The target is a GrpB family protein from Catenulispora pinisilvae.

Target sequence: MPHDPAWLDLGRGLVARVERALSGLPADVAHIGSTSVPGLAAKPVIDVQAGCAAGDTGRVVERLRELGFEHLGQTGGPGREYLRRRSGVPANVAVVERQGRIWTANIMFRDHLRKNPDAAARYALAKQQAAEATGMLTAYSELKAAIVAELMAEAGQRPRPGTSVPGLIGR

Starting minibinder sequence: MSEILRLAKDFLREDGDLMVQILMNYDPKARIDAIRKVIRRFLIKKKGKEPTDEEVDEFMKAIAEAQKEMKKNGEKEEWDSF

Computed backbone of the complex, before any changes:
Amino acid sequence: MPHDPAWLDLGRGLVARVERALSGLPADVAHIGSTSVPGLAAKPVIDVQAGCAAGDTGRVVERLRELGFEHLGQTGGPGREYLRRRSGVPANVAVVERQGRIWTANIMFRDHLRKNPDAAARYALAKQQAAEATGMLTAYSELKAAIVAELMAEAGQRPRPGTSVPGLIGR
Amino acid sequence: MSEILRLAKDFLREDGDLMVQILMNYDPKARIDAIRKVIRRFLIKKKGKEPTDEEVDEFMKAIAEAQKEMKKNGEKEEWDSF
Repeated sequence: MPHDPAWLDLGRGLVARVERALSGLPADVAHIGSTSVPGLAAKPVIDVQAGCAAGDTGRVVERLRELGFEHLGQTGGPGREYLRRRSGVPANVAVVERQGRIWTANIMFRDHLRKNPDAAARYALAKQQAAEATGMLTAYSELKAAIVAELMAEAGQRPRPGTSVPGLIGR
Repeated sequence: MSEILRLAKDFLREDGDLMVQILMNYDPKARIDAIRKVIRRFLIKKKGKEPTDEEVDEFMKAIAEAQKEMKKNGEKEEWDSF
């Protein structure tokens, strides 16, 4: 879908609701993914990241379940608890280590695309081309991992191809 | 269209994003276990009971067939939101 300016407001609203639900726990919450980048075409699903201490993960997950999120375990890779809610505004929340590698990678990816409209355009085009050139999930996923790795290298935080793709954002 | 194939297409439309995340973020050896867990969760939701390992194996074959049919019919999709 073309970018909807409402996604930024919806993201801010969801971040605020998650922050309130986590009140009393040391945690960081951020709007991430394509809906957090002005002008970037995306599916209309809000991606949020909650960073906490590893010992707090279970409490954070339970607070998110109380907001109506379904806990799907470490579906998004090791070190990331994934939650999904499809009632109302569709949303995903990933619970990760506060200021850890996954948290930092997703913030840097978002910020790189926010600051560089040409990088955001390349990302949208690469995703569209991956979907159009192949209907197969494995090939789609490989092409998407490649553009994510390229953009992360531009952001100055990622080693070149052959390193692990950031696990948090399915990117 | 058979019921298992229809469910497999529903799985791809509903949980294809989870498959992309697994494929991007797990080592190839660990992917199978992660995929099977997602399939079990889906089948429990749709059928109301735990599937057998054999039912999961049959469903995995149906997913592969469903992907081929969806591609053949021009169903082009960004599978996930990120």

All structures and binding outcomes here come from computer predictions, and none has been measured.

## Round 1

Q: Binder D17, in helix 1, forms salt bridges with target R84 and R86. What does D17K do?

A: Predicted affinity is far lower, and no reliable pose emerges. Lysine puts a positive charge where the arginines had a negative partner, probably turning attraction into repulsion. The starting design remains the current lead.

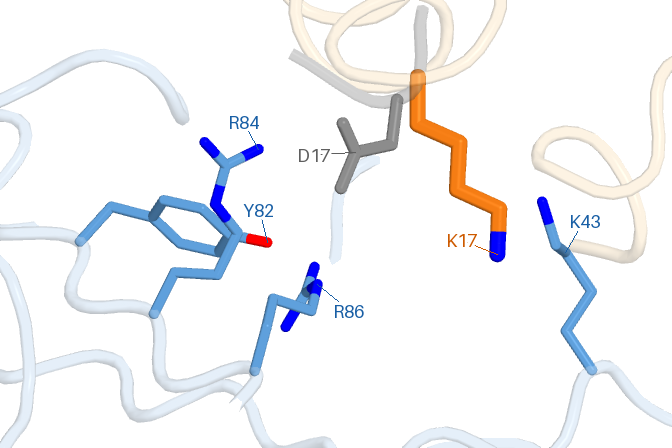
D17K laid onto the earlier pose near target R84 and R86, with the old side chain gray, the new one orange and target residues blue. The close-ups each come from a single predicted structure, whose polar contacts are dashed; the discussion ignores those that don't recur across predictions.

## Round 2

Q: In helix 3, binder K71 rests against target G135. How does K71H fare?

A: The modelled interface improves, and this becomes the current lead. Histidine hydrogen-bonds to the backbone of target E132 and G135 and packs against both, plus T134. Its compact, polar ring seems to suit this exposed backbone better than a flexible lysine.

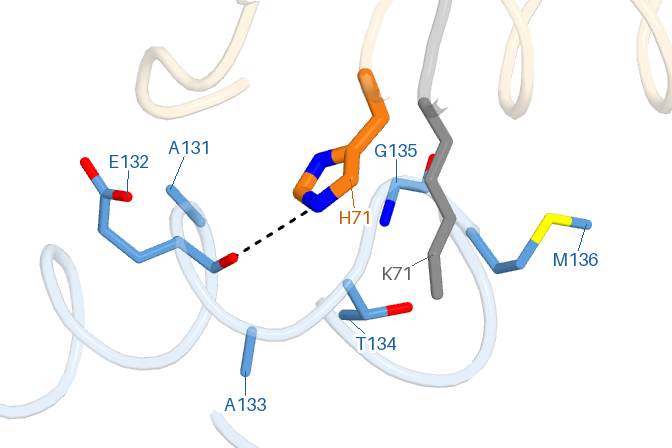
K71H beside target E132, T134 and G135.

## Round 3

Q: Binder D27 lies in a loop and makes no lasting target contact. What follows from D27G?

A: It scores level with the current lead and is not kept. Glycine makes no lasting contact either, so this side chain appears to contribute little.

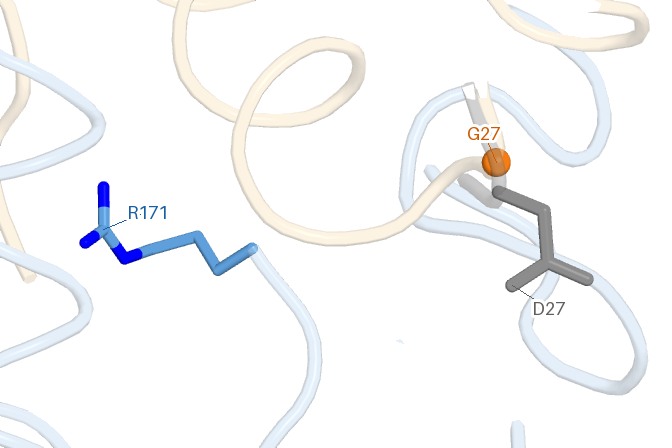
D27G with target R171.

## Round 4

Q: Binder Q21 (helix 1) touches target G76 and hydrogen-bonds to Y82. Binder Q67 (helix 3) packs against target M136 and L137, bonding to the latter's backbone. The binder's terminal F82 lies against target I32, G33, N106, F109 and L168, while its backbone bonds to S34 and Y123. What happens with Q21Y, Q67V and F82L together?

A: The modelled interface deteriorates sharply, leaving no trustworthy pose. Valine cannot make a side-chain hydrogen bond and tyrosine may crowd its site, but no single mutation can be blamed.

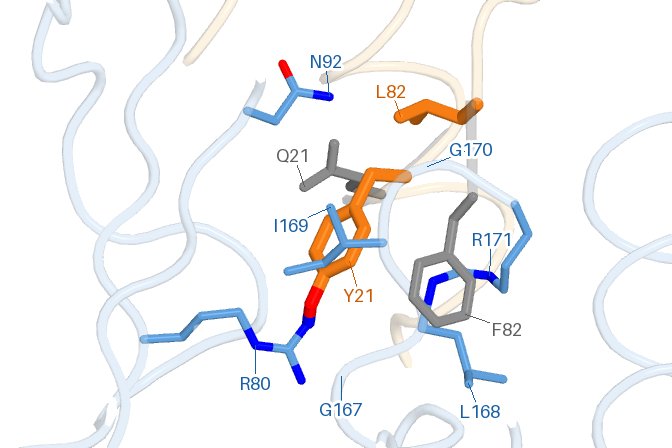
F82L and Q21Y with target R80, N92, L168 and I169.

## Round 5

Q: Binder loop residue Y26 hydrogen-bonds to the target's Q74 backbone and covers G77 and P78. In the binder's tail, E78 touches target K43, bonds to it through the backbone and pairs with K127. Binder Q67 sits at target M136 and L137. How do Y26R, Q67K and E78N fare?

A: The variant scores far below the current lead and cannot be placed with confidence. Losing an aromatic ring and adding positive charge near a basic surface could both matter, though the effects cannot be separated.

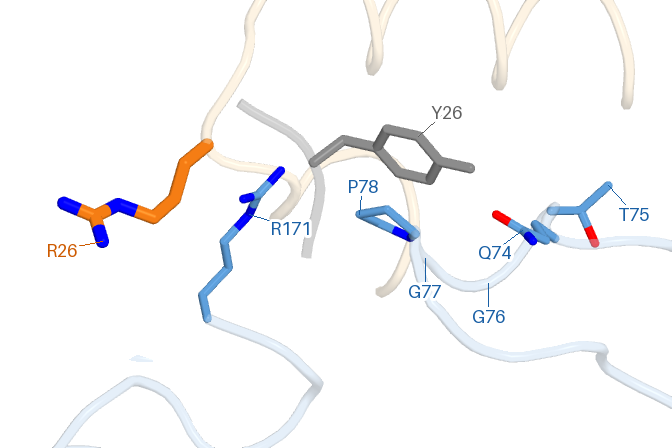
Y26R laid onto the earlier pose near target Q74, G77 and P78.

## Round 6

Q: Binder V38 (helix 2) packs against target T75. In the tail, E77 grazes target A131, while S81 touches target V45 and hydrogen-bonds to D47 and N92. What do V38E, E77R and S81H do?

A: Predicted affinity is lower. Binder E38 gains a hydrogen bond to target T75, R77 only brushes the surface, and H81 loses serine's bonds. Histidine may be too bulky for this polar site, although it is not tested alone.

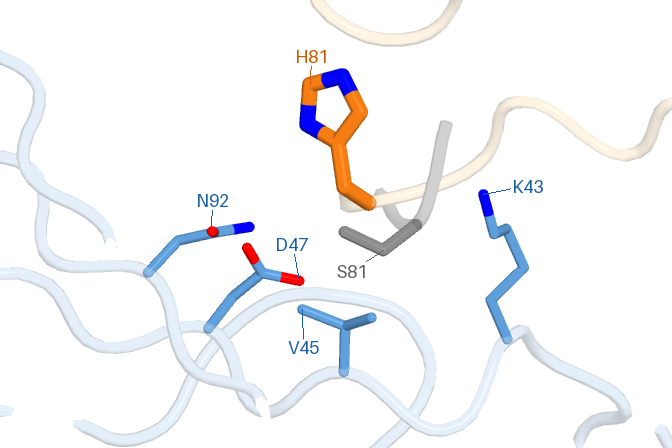
S81H among target V45, D47 and N92.

## Round 7

Q: Binder D17 still pairs with target R84 and R86. What is the effect of D17Y?

A: The modelled interface deteriorates. Tyrosine packs against target Y82 and hydrogen-bonds to R86, but the salt bridges are gone. Together with D17K, this suggests that negative charge is what counts here.

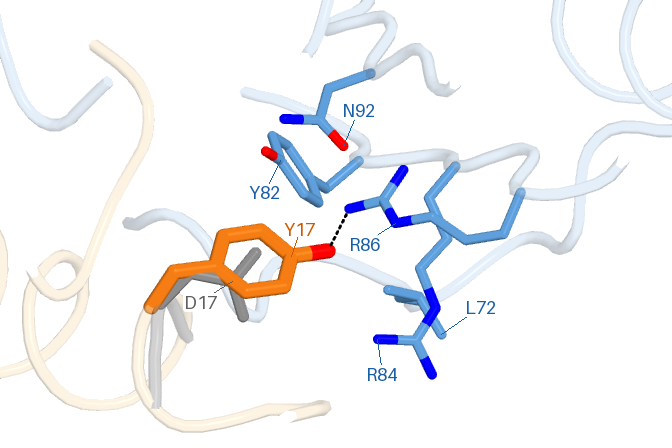
D17Y near target Y82, R84 and R86.

## Round 8

Q: Binder E78 lies against target K43 and K127, forming a salt bridge with the latter. How does E78S compare?

A: It scores below the current lead. Serine keeps the backbone bond to target K43 but loses the packing and salt bridge. Binder H71, K76 and W79 also lose contacts, so the surrounding region may be loosening.

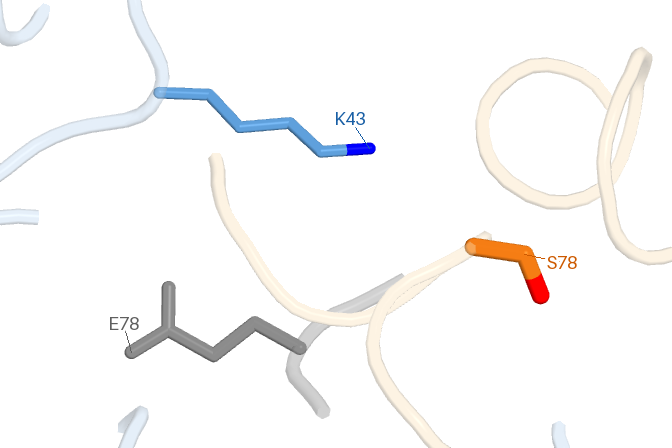
E78S by target K43, with the old binder laid onto the new pose.

## Round 9

Q: In helix 1, binder L12 touches target L137, while N25 bonds to the target's G76 backbone and touches I169. Binder D27 has no steady partner. What comes of L12F, N25D and D27N?

A: Predicted affinity is much lower. Binder F12 still reaches target L137, N27 remains unengaged, and D25 trades its earlier contacts for salt bridges with target R80 and R171. Binder R41, E78 and W79 lose contacts too. The cause is unclear, but new salt bridges evidently do not guarantee a gain.

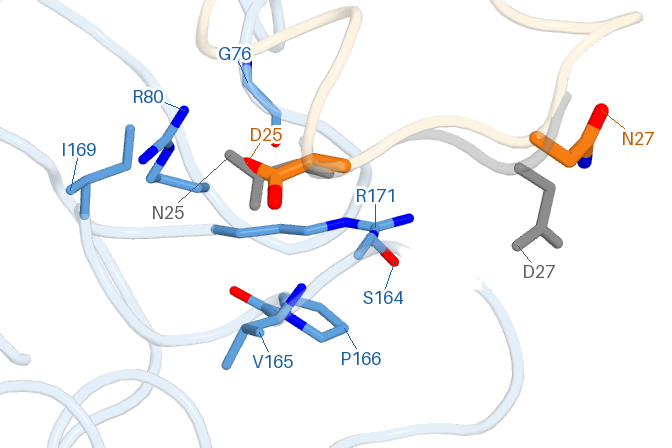
N25D and D27N near target G76, R80 and R171.

## Round 10

Q: Binder E78 contacts target K43 and pairs with K127. What does reversing its charge with E78R do?

A: Predicted affinity is essentially unchanged, and the current lead stays. Arginine only skims target K43, but binder E77 and D80 gain backbone bonds to that residue. The tail may compensate by rearranging, so the result for E78S cannot simply reflect a need for negative charge.

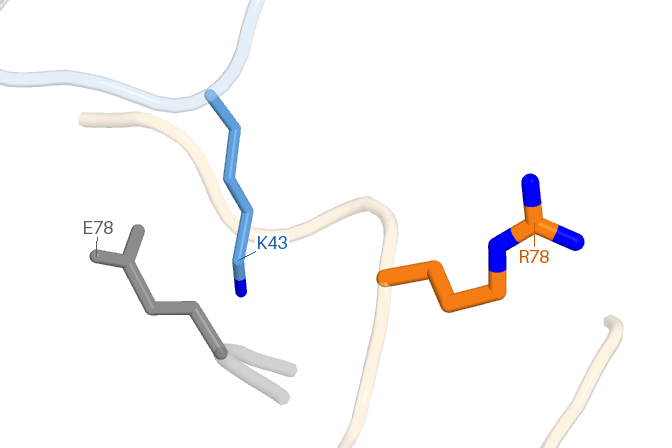
E78R by target K43, with the old binder laid onto the new pose.

## Round 11

Q: Binder M19 (helix 1) packs against target L137, and A30 (helix 2) has no steady contact. Binder F82 combines ring packing with backbone bonds to target S34 and Y123. How do M19I, A30Q and F82Q fare?

A: The variant scores above the current lead and replaces it, carrying all three mutations forward. Binder I19 keeps the contact with target L137, Q30 stays unengaged, and Q82 retains the backbone bonds without the ring's packing. Binder W79 gains a backbone bond to target K43, while D17 loses target R84 and Q21 loses target Y82. These contacts do not clearly explain the gain, and no one mutation can be credited.

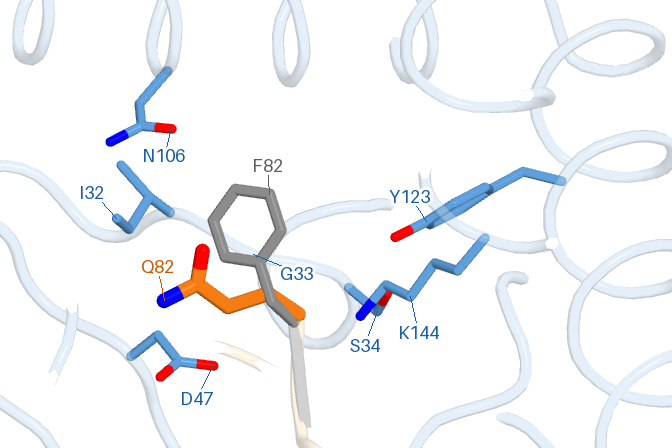
F82Q near target S34, N106 and Y123.

## Round 12

Q: Binder L18 (helix 1) packs against target L72 and Y82, and loop residue E50 has no steady contact. Binder W79 packs against target L137 and Y140, with a backbone bond to K43. What happens with L18I, E50A and W79L?

A: The modelled interface deteriorates. Binder I18 shifts to target T75, and A50 remains unengaged. Binder L79 still touches target L137 and Y140, but its backbone bond moves to Y140. Leucine's smaller surface may contribute to the loss.

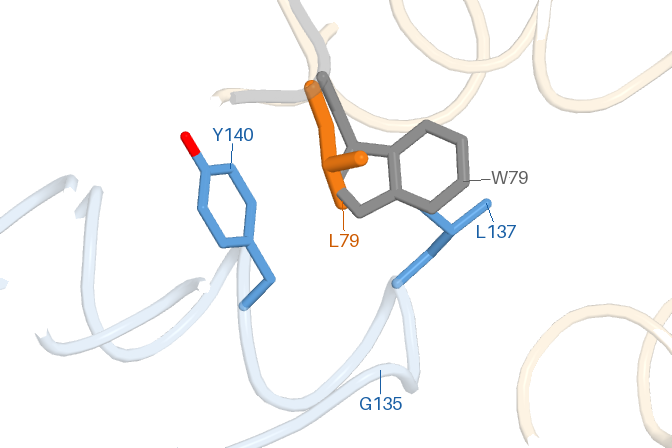
W79L beside target L137 and Y140.

## Round 13

Q: Binder W79 rests on target L137 and Y140. What does W79L do alone?

A: Predicted affinity is far lower. Leucine holds no steady contact here, and binder Q67, K76 and E78 lose packing. The large tryptophan ring probably anchors the tail. Why the same mutation costs less in the previous combination is unclear.

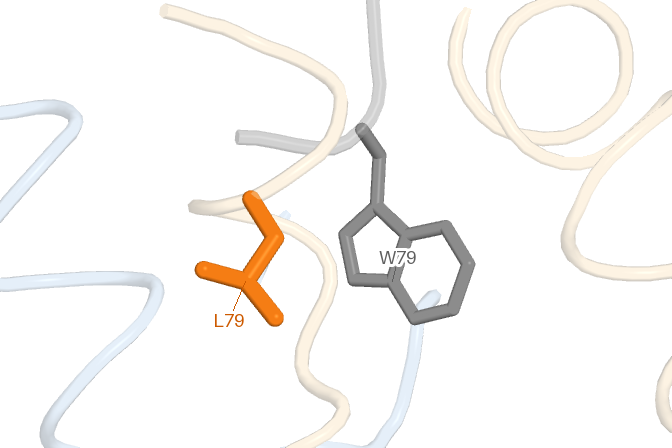
W79L, with the old binder laid onto the new pose and no target residue close enough to draw.

## Round 14

Q: Binder E77 only brushes target A131. How does E77P fare?

A: It scores below the current lead. Proline makes no steady contact. Binder D80 gains a salt bridge with target K127, but D17, H71 and E78 lose interactions. Proline's rigid backbone may force the tail into a less suitable path.

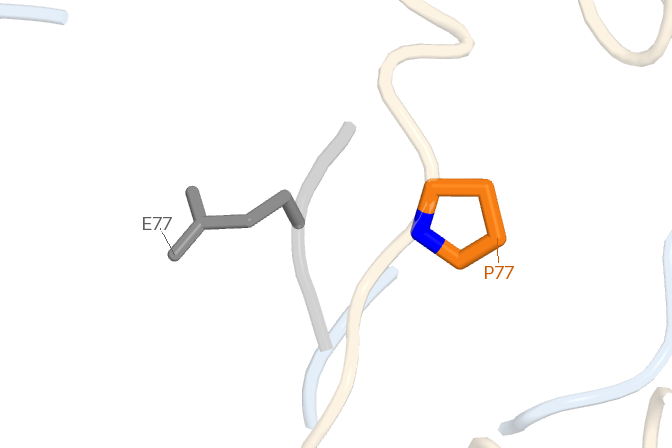
E77P, with the old binder laid onto the new pose and no target residue near enough to show.

## Round 15

Q: In the tail, binder D80 forms a salt bridge with target K144. What follows from D80E?

A: The modelled interface deteriorates greatly. Glutamate loses that bridge and only grazes target K43, K127 and Y140, while binder E78 loses its hold on K127. The charge is unchanged, so the extra methylene probably misplaces the carboxylate.

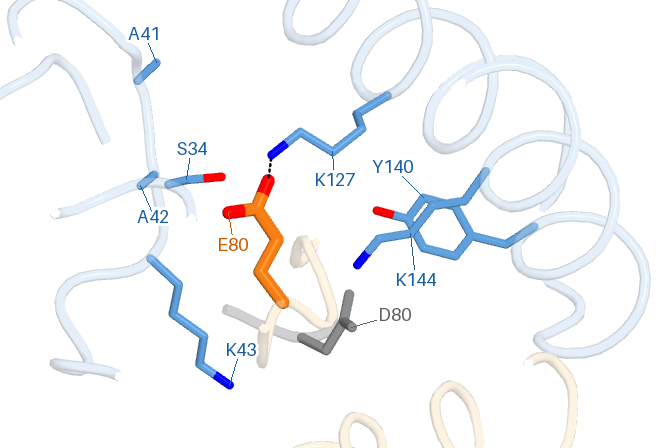
D80E among target K43, K127, Y140 and K144.

## Round 16

Q: Binder L18 packs against target L72 and Y82. What does L18I do alone?

A: It scores about the same as the current lead and is not kept. Isoleucine retains target Y82 and exchanges L72 for T75, suggesting that either hydrophobic shape fits.

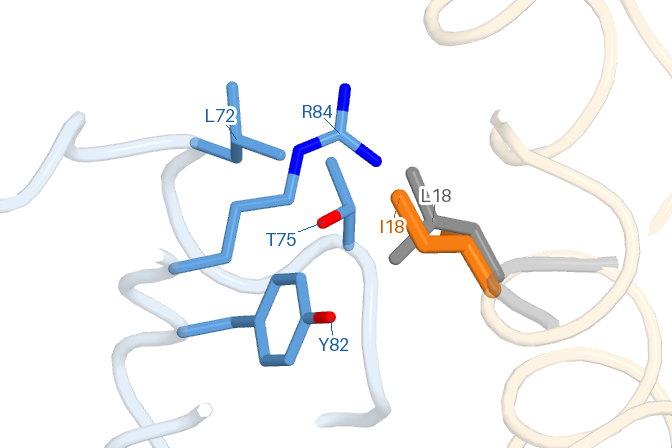
L18I among target L72, T75 and Y82.

## What the predictions favor

The best design overall is that of round 11, carrying M19I, A30Q, K71H and F82Q.

Final sequence: MSEILRLAKDFLREDGDLIVQILMNYDPKQRIDAIRKVIRRFLIKKKGKEPTDEEVDEFMKAIAEAQKEMHKNGEKEEWDSQ

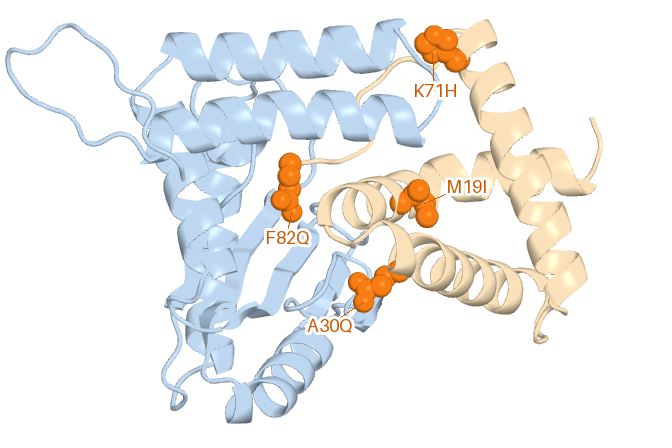
The final complex, with the target pale blue, the binder pale orange and side chains that differ from the start as orange spheres.

The predictions favor an acidic residue at binder position 17, facing target R84 and R86, and histidine at 71, against the target backbone around E132 to G135. In the tail they favor tryptophan at 79, against target L137 and Y140, and the short reach of aspartate at 80, toward target K144.

Helix 1 supplies hydrophobic packing, with leucine or isoleucine at 18 against target Y82, and I19 and L23 against target L137. Binder Y26, Q67 and S81 make hydrogen bonds that look worth keeping, though they are changed only in combinations. Position 82 can keep its backbone bonds without an aromatic ring, and 78 accepts a long side chain of either charge.

The substitutions to avoid, by these predictions, are lysine or tyrosine at 17, proline at 77, serine at 78, leucine at 79 and glutamate at 80.